# Fitting a nanobody to the strands of a cold-shock domain

How does a binder grip a surface where aromatic and greasy side chains lie among charged ones? It has to cover the nonpolar groups, which tends to be favorable in water, while leaving the charges solvated or suitably paired. That is the problem posed by the exposed strands of a cold-shock domain (CSD) protein from Chondromyces.

Target sequence: MATGTVFYFSKDKGMGVIKQDGDDAQVRVLAADIEEPETKHLITGQKVEFEVSAGAEALRALNVRVV

Starting nanobody (VHH): QVQLQESGGGLVQAGGSLRLSCAASERSSNIEFTGWFRQGPGKEREFAAAINLSEGSTYYADSVKGRFTISRDNDKNTVYLQMNSLKPDDTAVYYCAALYVRRRGRGGRGTLEIYWGQGTQVTVSS

Co-folded model of the target and the binder:
Amino acid sequence: MATGTVFYFSKDKGMGVIKQDGDDAQVRVLAADIEEPETKHLITGQKVEFEVSAGAEALRALNVRVV
Amino acid sequence: QVQLQESGGGLVQAGGSLRLSCAASERSSNIEFTGWFRQGPGKEREFAAAINLSEGSTYYADSVKGRFTISRDNDKNTVYLQMNSLKPDDTAVYYCAALYVRRRGRGGRGTLEIYWGQGTQVTVSS
Repeated sequence: MATGTVFYFSKDKGMGVIKQDGDDAQVRVLAADIEEPETKHLITGQKVEFEVSAGAEALRALNVRVV
Repeated sequence: QVQLQESGGGLVQAGGSLRLSCAASERSSNIEFTGWFRQGPGKEREFAAAINLSEGSTYYADSVKGRFTISRDNDKNTVYLQMNSLKPDDTAVYYCAALYVRRRGRGGRGTLEIYWGQGTQVTVSS
């Protein structure tokens, strides 16, 4: 489990990027991977917890929830 | 390839003001979002402020609301952070960050990348 801060999220595009704590890694987030069934978007500045998936092209955040 | 250059840091007494600048090396329509993070001694790099360059929306961390104002000058590809009523706790290296959104065909999702500046030191003495 990893933590970070939402840097950007586009509601229209259903995607965003999280700045991971520690080593400044960026992690992609998709609306479908947000654990809030009523809220499929994030807001810049929110603290989040997530699991990191080591994808072939980019790190991806799974099971994202606001903390 | 865009490079970000911060300036405006320095030493200031508590209660004072500074204005930071983040200049992008070239104009780019793919920069949609620019913000500032800061890293105090022994702390994690934390969000301070950001501006959405296409919509004009601004965002602030609770710790800086009412004291910091982010703005932009599109003619100079520069984003500013006006910092008023500075406190010793605002002492940090301030990093500019810009978000690139790269489009992939009609109606498709783009690629998102964060570009960071080198940082500028702000020191607030009591």

Every structure and binding outcome here is computed, and none is measured. Residues are numbered sequentially along each chain, without an antibody numbering scheme.

The nanobody starts with CDR1 and CDR3 against target F7 and Y8, and its framework reaching target K19, D24 and T44. Each mutant is built on the running best and compared with it.

## L99→A

Problem: Binder L99, in CDR3, rests against target F7 and Y8. What happens when it shrinks to alanine?

Solution: Predicted binding is improved, and L99→A is carried forward. Alanine still touches both rings. Binder E32 gains packing against target Y8, binder L112 against target V17, and binder I114 against target K19, although L112 loses its backbone hydrogen bond to target Q26. The smaller residue probably lets its neighbors settle closer.

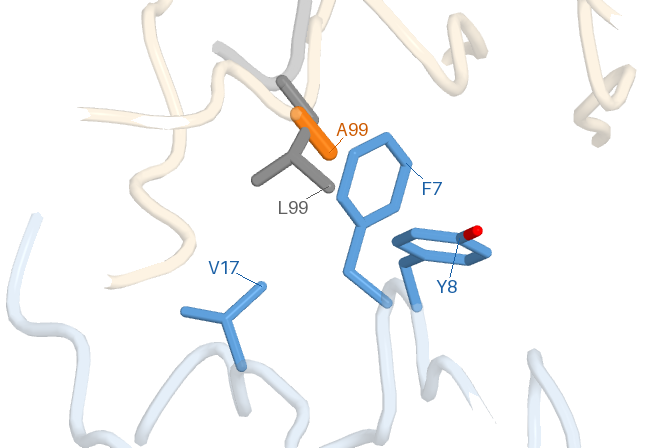
Binder L99→A beside target F7, Y8 and V17, with the old side chain gray, the new one orange and target residues blue. These views use one predicted model apiece and draw its polar contacts as dashes; only those that persist from model to model count as bonds in the text.

## T111→S

Problem: Binder T111, in CDR3, only grazes target M15 and R28. Does its methyl group matter?

Solution: The modelled interface deteriorates sharply, and no reliable pose emerges. Such light contacts do not explain this; threonine's branching may help shape the loop.

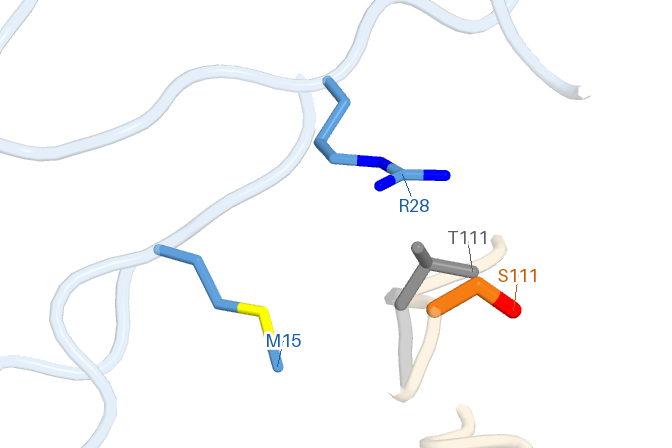
Binder T111→S near target M15 and R28.

## N52→V

Problem: Binder N52, in CDR2, brushes target Y8. How does nonpolar valine fare beside that ring?

Solution: The mutant badly underperforms in silico, and its placement is uncertain. The faint original contact offers no explanation, so T111 and N52 both warn against judging a residue by its contacts alone.

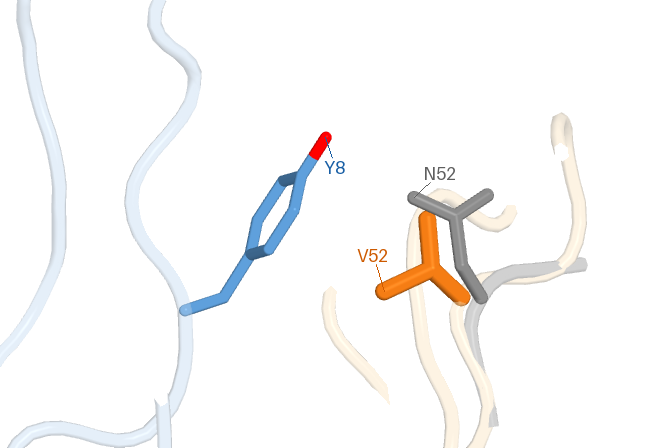
Binder N52→V near target Y8, with the mutant laid onto the earlier design's pose.

## L112→F

Problem: Binder L112, in CDR3, lies across target Y8, M15, G16 and V17. What does an aromatic ring do here?

Solution: Predicted affinity falls steeply, with no trustworthy pose. Phenylalanine is hydrophobic like leucine, but its rigid ring may be hard to accommodate in this particular version of the binder.

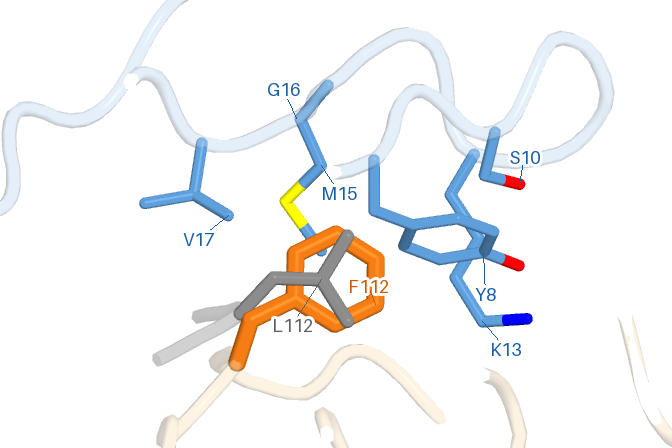
Binder L112→F among target Y8, S10, K13, M15, G16 and V17.

## G110→Y

Problem: Binder G110, in CDR3, makes marginal contact with target M15. What follows from giving it a large side chain?

Solution: Predicted binding is greatly reduced. Tyrosine packs against target K13 and M15, but binder L112 loses target M15 and binder I114 loses target K19. The ring seems to win its contacts at its neighbors' expense, and the loop may also need glycine's flexibility.

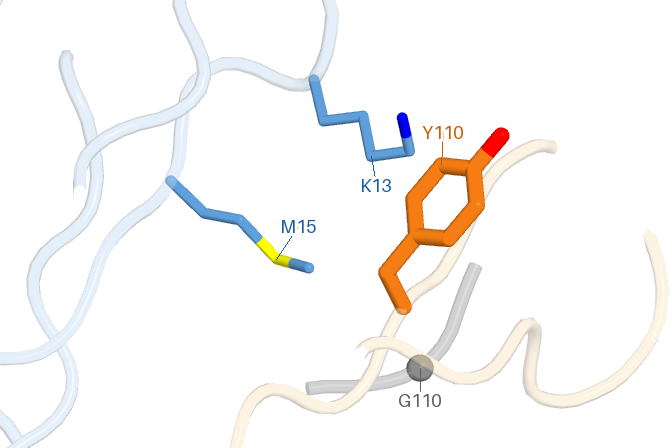
Binder G110→Y beside target K13 and M15.

## I114→S

Problem: Binder I114, in CDR3, contacts target F7, V17, K19 and Q26, and its backbone hydrogen-bonds to Q26. How does a small polar residue compare?

Solution: It is far inferior by the score, and the complex cannot be modelled with confidence. Serine retains the backbone groups but probably leaves a largely nonpolar patch poorly covered.

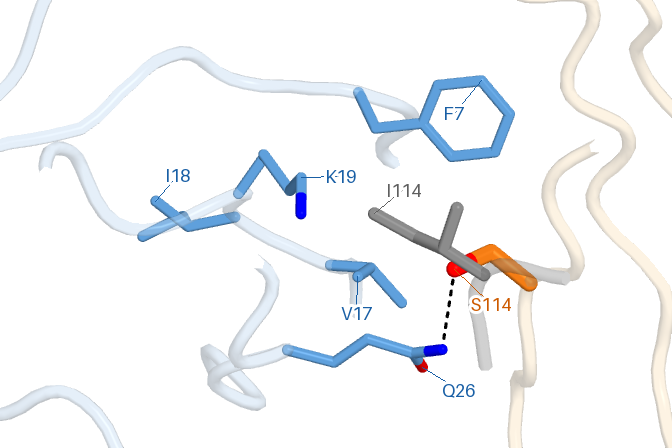
Binder I114→S with target F7, V17, I18, K19 and Q26.

## G110→Y/I114→V

Problem: Binder G110 skims target M15, while binder I114 spans target F7, V17, K19 and Q26. What if the first grows and the second shortens?

Solution: The modelled interface deteriorates severely. Tyrosine again meets target K13 and M15. Valine keeps target F7, V17 and Q26, including the hydrogen bond, but misses K19. Since G110→Y alone does so poorly, this pair cannot reveal valine's own effect.

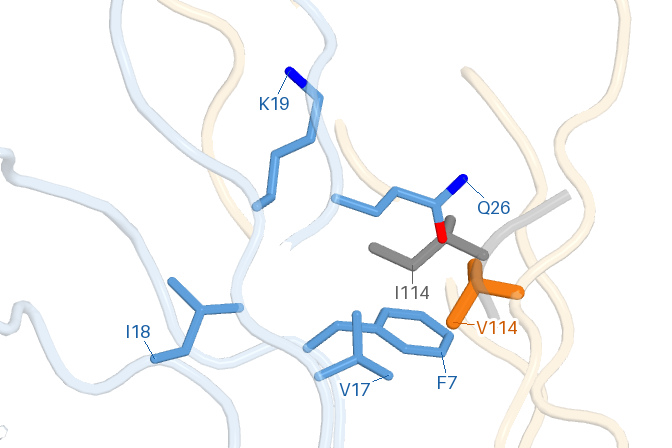
The binder's I114→V mutation with target F7, V17, I18, K19 and Q26.

## F33→A

Problem: Binder F33, in CDR1, presses against target F7, Y8 and T44. What is the effect of removing its ring?

Solution: Predicted affinity rises substantially, and F33→A joins the running best. Alanine touches only target Y8, while binder framework residue F47 gains packing against target T5. The improvement comes despite like charges approaching: binder E44 nears target D21, and binder R103 nears target K13. As at position 99, bulk beside the target's rings may have been hindering the overall fit.

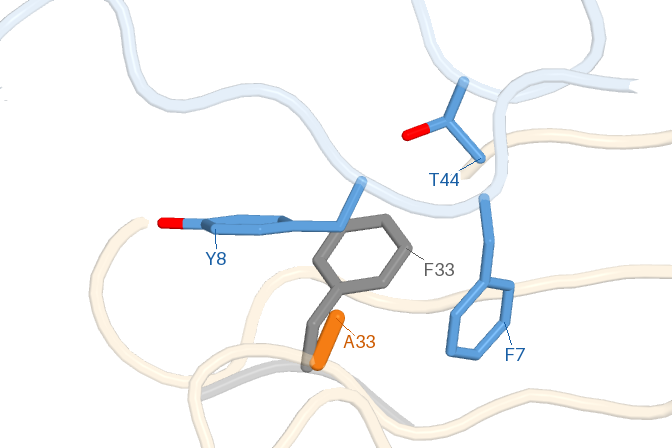
Binder F33→A beside target F7, Y8 and T44.

## A99→Y

Problem: Binder A99 touches target F7 and Y8. With position 33 now small, how does tyrosine do here?

Solution: This mutant is markedly inferior by the score. Tyrosine contacts both rings and adds target V17, and the two like-charge approaches disappear, but binder L112 loses target Y8. Alanine has now outperformed both leucine and tyrosine, suggesting that space here is tight.

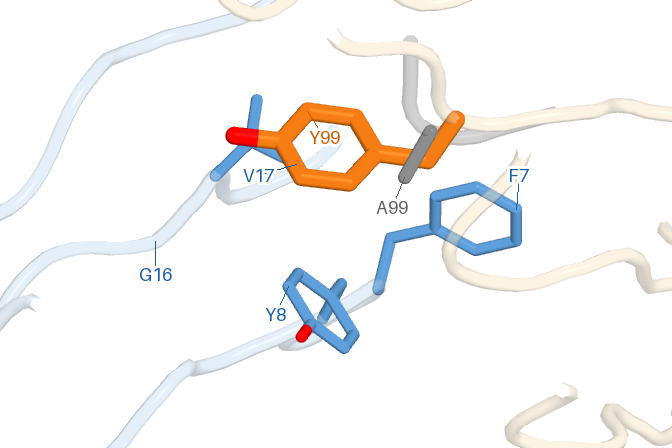
Binder A99→Y with target F7, Y8, G16 and V17.

## L112→F, with A33 present

Problem: Binder L112 still covers target Y8, M15, G16 and V17. How does phenylalanine behave now that the binder carries F33→A?

Solution: Predicted binding is essentially unchanged, so leucine stays. The ring keeps target Y8, M15 and V17, gives up G16, and reaches S10 and K13; binder R103 no longer sits close to target K13. The two L112→F mutants differ only at position 33, so removing that ring may make room for this one. A mutation's effect depends on its background.

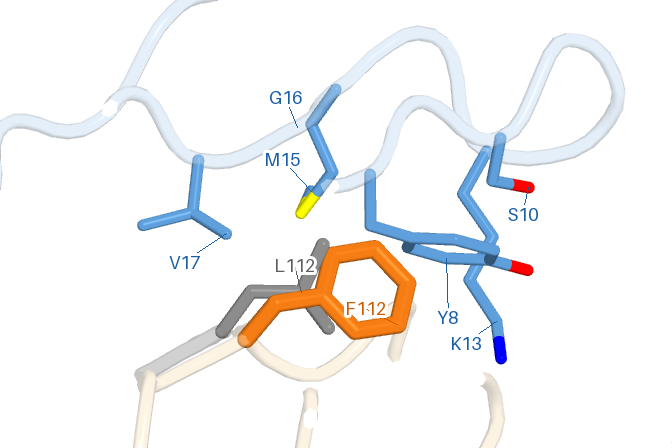
Binder L112→F against target Y8, S10, K13, M15, G16 and V17.

## I114→V

Problem: Binder I114 lies against target F7, V17, K19 and Q26. What does removing a single carbon do, with no accompanying mutation?

Solution: Predicted affinity falls a long way. Valine preserves the other contacts and the backbone hydrogen bond but loses target K19. New packing of binder E44 against target G22 and binder V101 against target K13 does not compensate. Isoleucine's extra reach probably matters, since lysine's hydrocarbon stem is itself a packing surface.

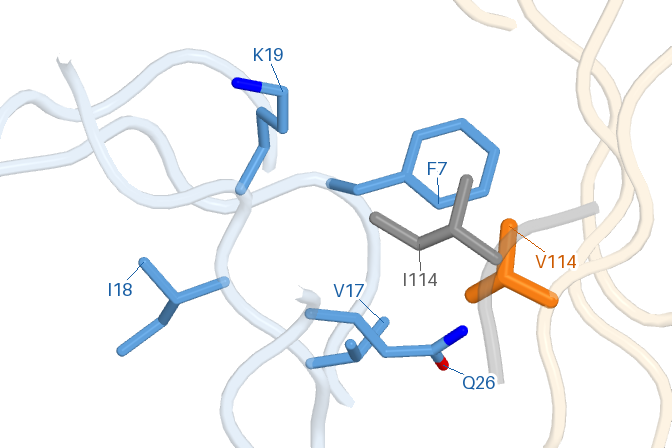
Binder I114→V facing target F7, V17, I18, K19 and Q26.

## E113→Q

Problem: Binder E113, in CDR3, has only glancing contact with target Q26. Does its negative charge count?

Solution: The mutant performs about equally in silico and is not kept. Glutamine touches target Q26 just as lightly, and binder E44 is no longer close to target D21. The charge at 113 appears to matter little.

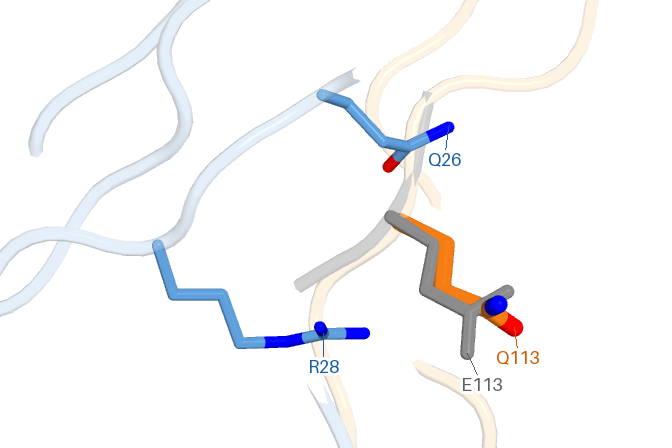
Binder E113→Q near target Q26 and R28.

## R104→K

Problem: Binder R104, in CDR3, forms a salt bridge with target E57. Are arginine and lysine interchangeable here?

Solution: The modelled interface holds level, and arginine remains. Lysine keeps the salt bridge and also packs against target E57, suggesting that either positive group suits this acidic loop residue.

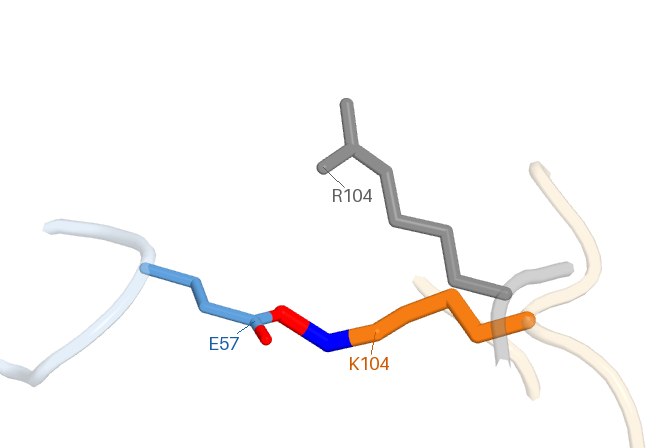
Binder R104→K beside target E57.

## V101→L/E113→T

Problem: In CDR3, binder V101 scarcely reaches target K13, and binder E113 grazes target Q26. What do a longer hydrophobe and a shorter, neutral residue do together?

Solution: The pair outperforms the running best in silico, and both mutations are carried forward. Leucine now packs against target K13, while threonine stays at the fringe of target Q26. Covering the lysine's stem is a plausible reason, but neither mutation is tested alone, so the credit cannot be divided.

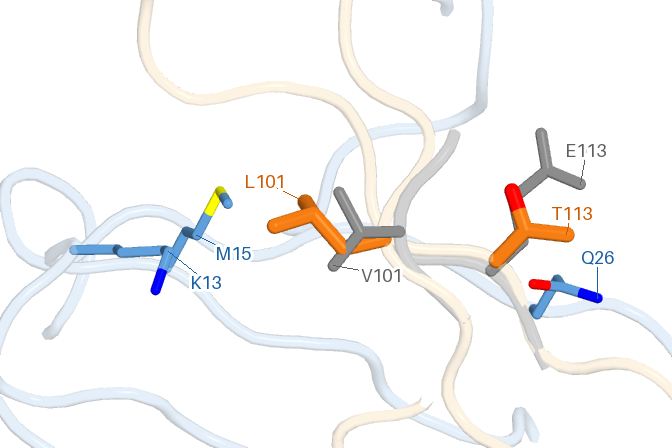
Binder V101→L/E113→T with target K13, M15 and Q26.

## T111→N

Problem: Binder T111 now lightly touches target R28 and E57. What does an amide change?

Solution: Predicted binding is about the same, so threonine is retained. Asparagine hydrogen-bonds to target R28, perhaps merely replacing bonds to water. Its tolerance shows that threonine's branching is not essential in this background, and the earlier serine result remains unexplained.

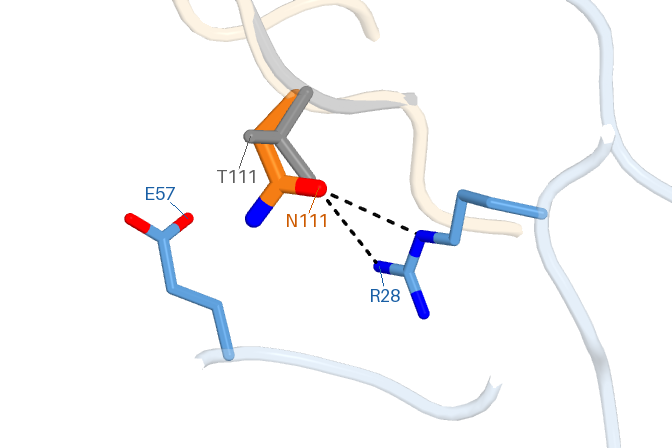
Binder T111→N near target R28 and E57.

## A33→L/I114→E

Problem: Binder A33 touches target Y8, and binder I114 covers target F7, V17, K19 and Q26. How do added bulk at 33 and a negative charge near that lysine combine?

Solution: Predicted binding is drastically reduced, and no dependable pose is found. Leucine may restore crowding, and glutamate may put a charge against nonpolar surface. Either or both could be responsible.

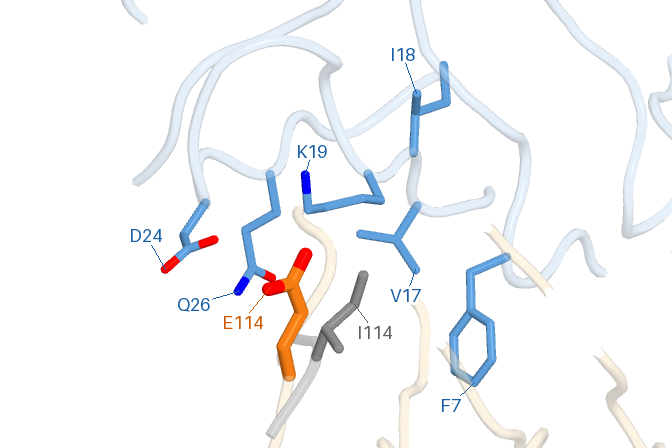
The binder's I114→E mutation, laid onto the earlier design's pose, with target F7, V17, I18, K19, D24 and Q26.

## What this target wants from a binder

The overall best carries F33→A/L99→A/V101→L/E113→T. It is far superior to the start by the score, and its interface is confidently modelled.

Final sequence: QVQLQESGGGLVQAGGSLRLSCAASERSSNIEATGWFRQGPGKEREFAAAINLSEGSTYYADSVKGRFTISRDNDKNTVYLQMNSLKPDDTAVYYCAAAYLRRRGRGGRGTLTIYWGQGTQVTVSS

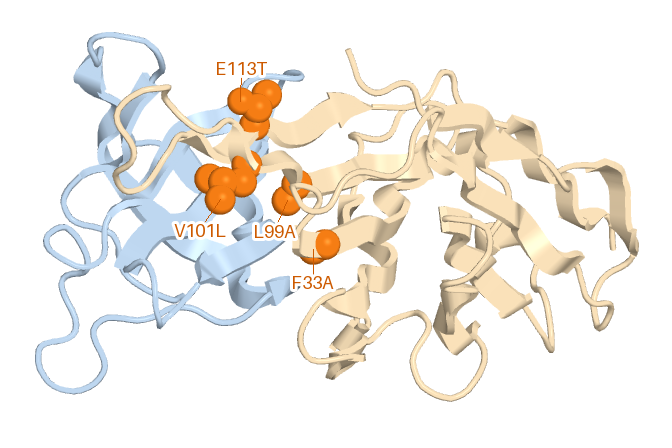
The final complex, with the target pale blue, the binder pale orange and side chains that differ from the start as orange spheres.

The predictions favor alanine at binder positions 33 and 99, beside the target's F7 and Y8 rings, and larger hydrophobes further along CDR3. Binder I114 covers target F7, V17 and K19 while its backbone bonds to Q26. Binder L112 covers target Y8, M15, G16 and V17, with phenylalanine tolerated once 33 is small. Binder L101 against target K13 is favored as a pair with T113.

Around this core, binder F37, F47, Y59 and W116 supply aromatic packing, and binder E32 hydrogen-bonds to target Y8. Positive side chains meet the target's acids: binder R45 pairs with D24, and binder R102 and R104 with E57. Of these supporting positions, only 104 is varied, and lysine serves equally well.

The predictions disfavor large rings at binder positions 33, 99 and 110, a shorter residue at 114, serine at 111 and valine at 52. Above all, they favor side chains sized to let their neighbors fit, even when a bigger one would touch more of the target.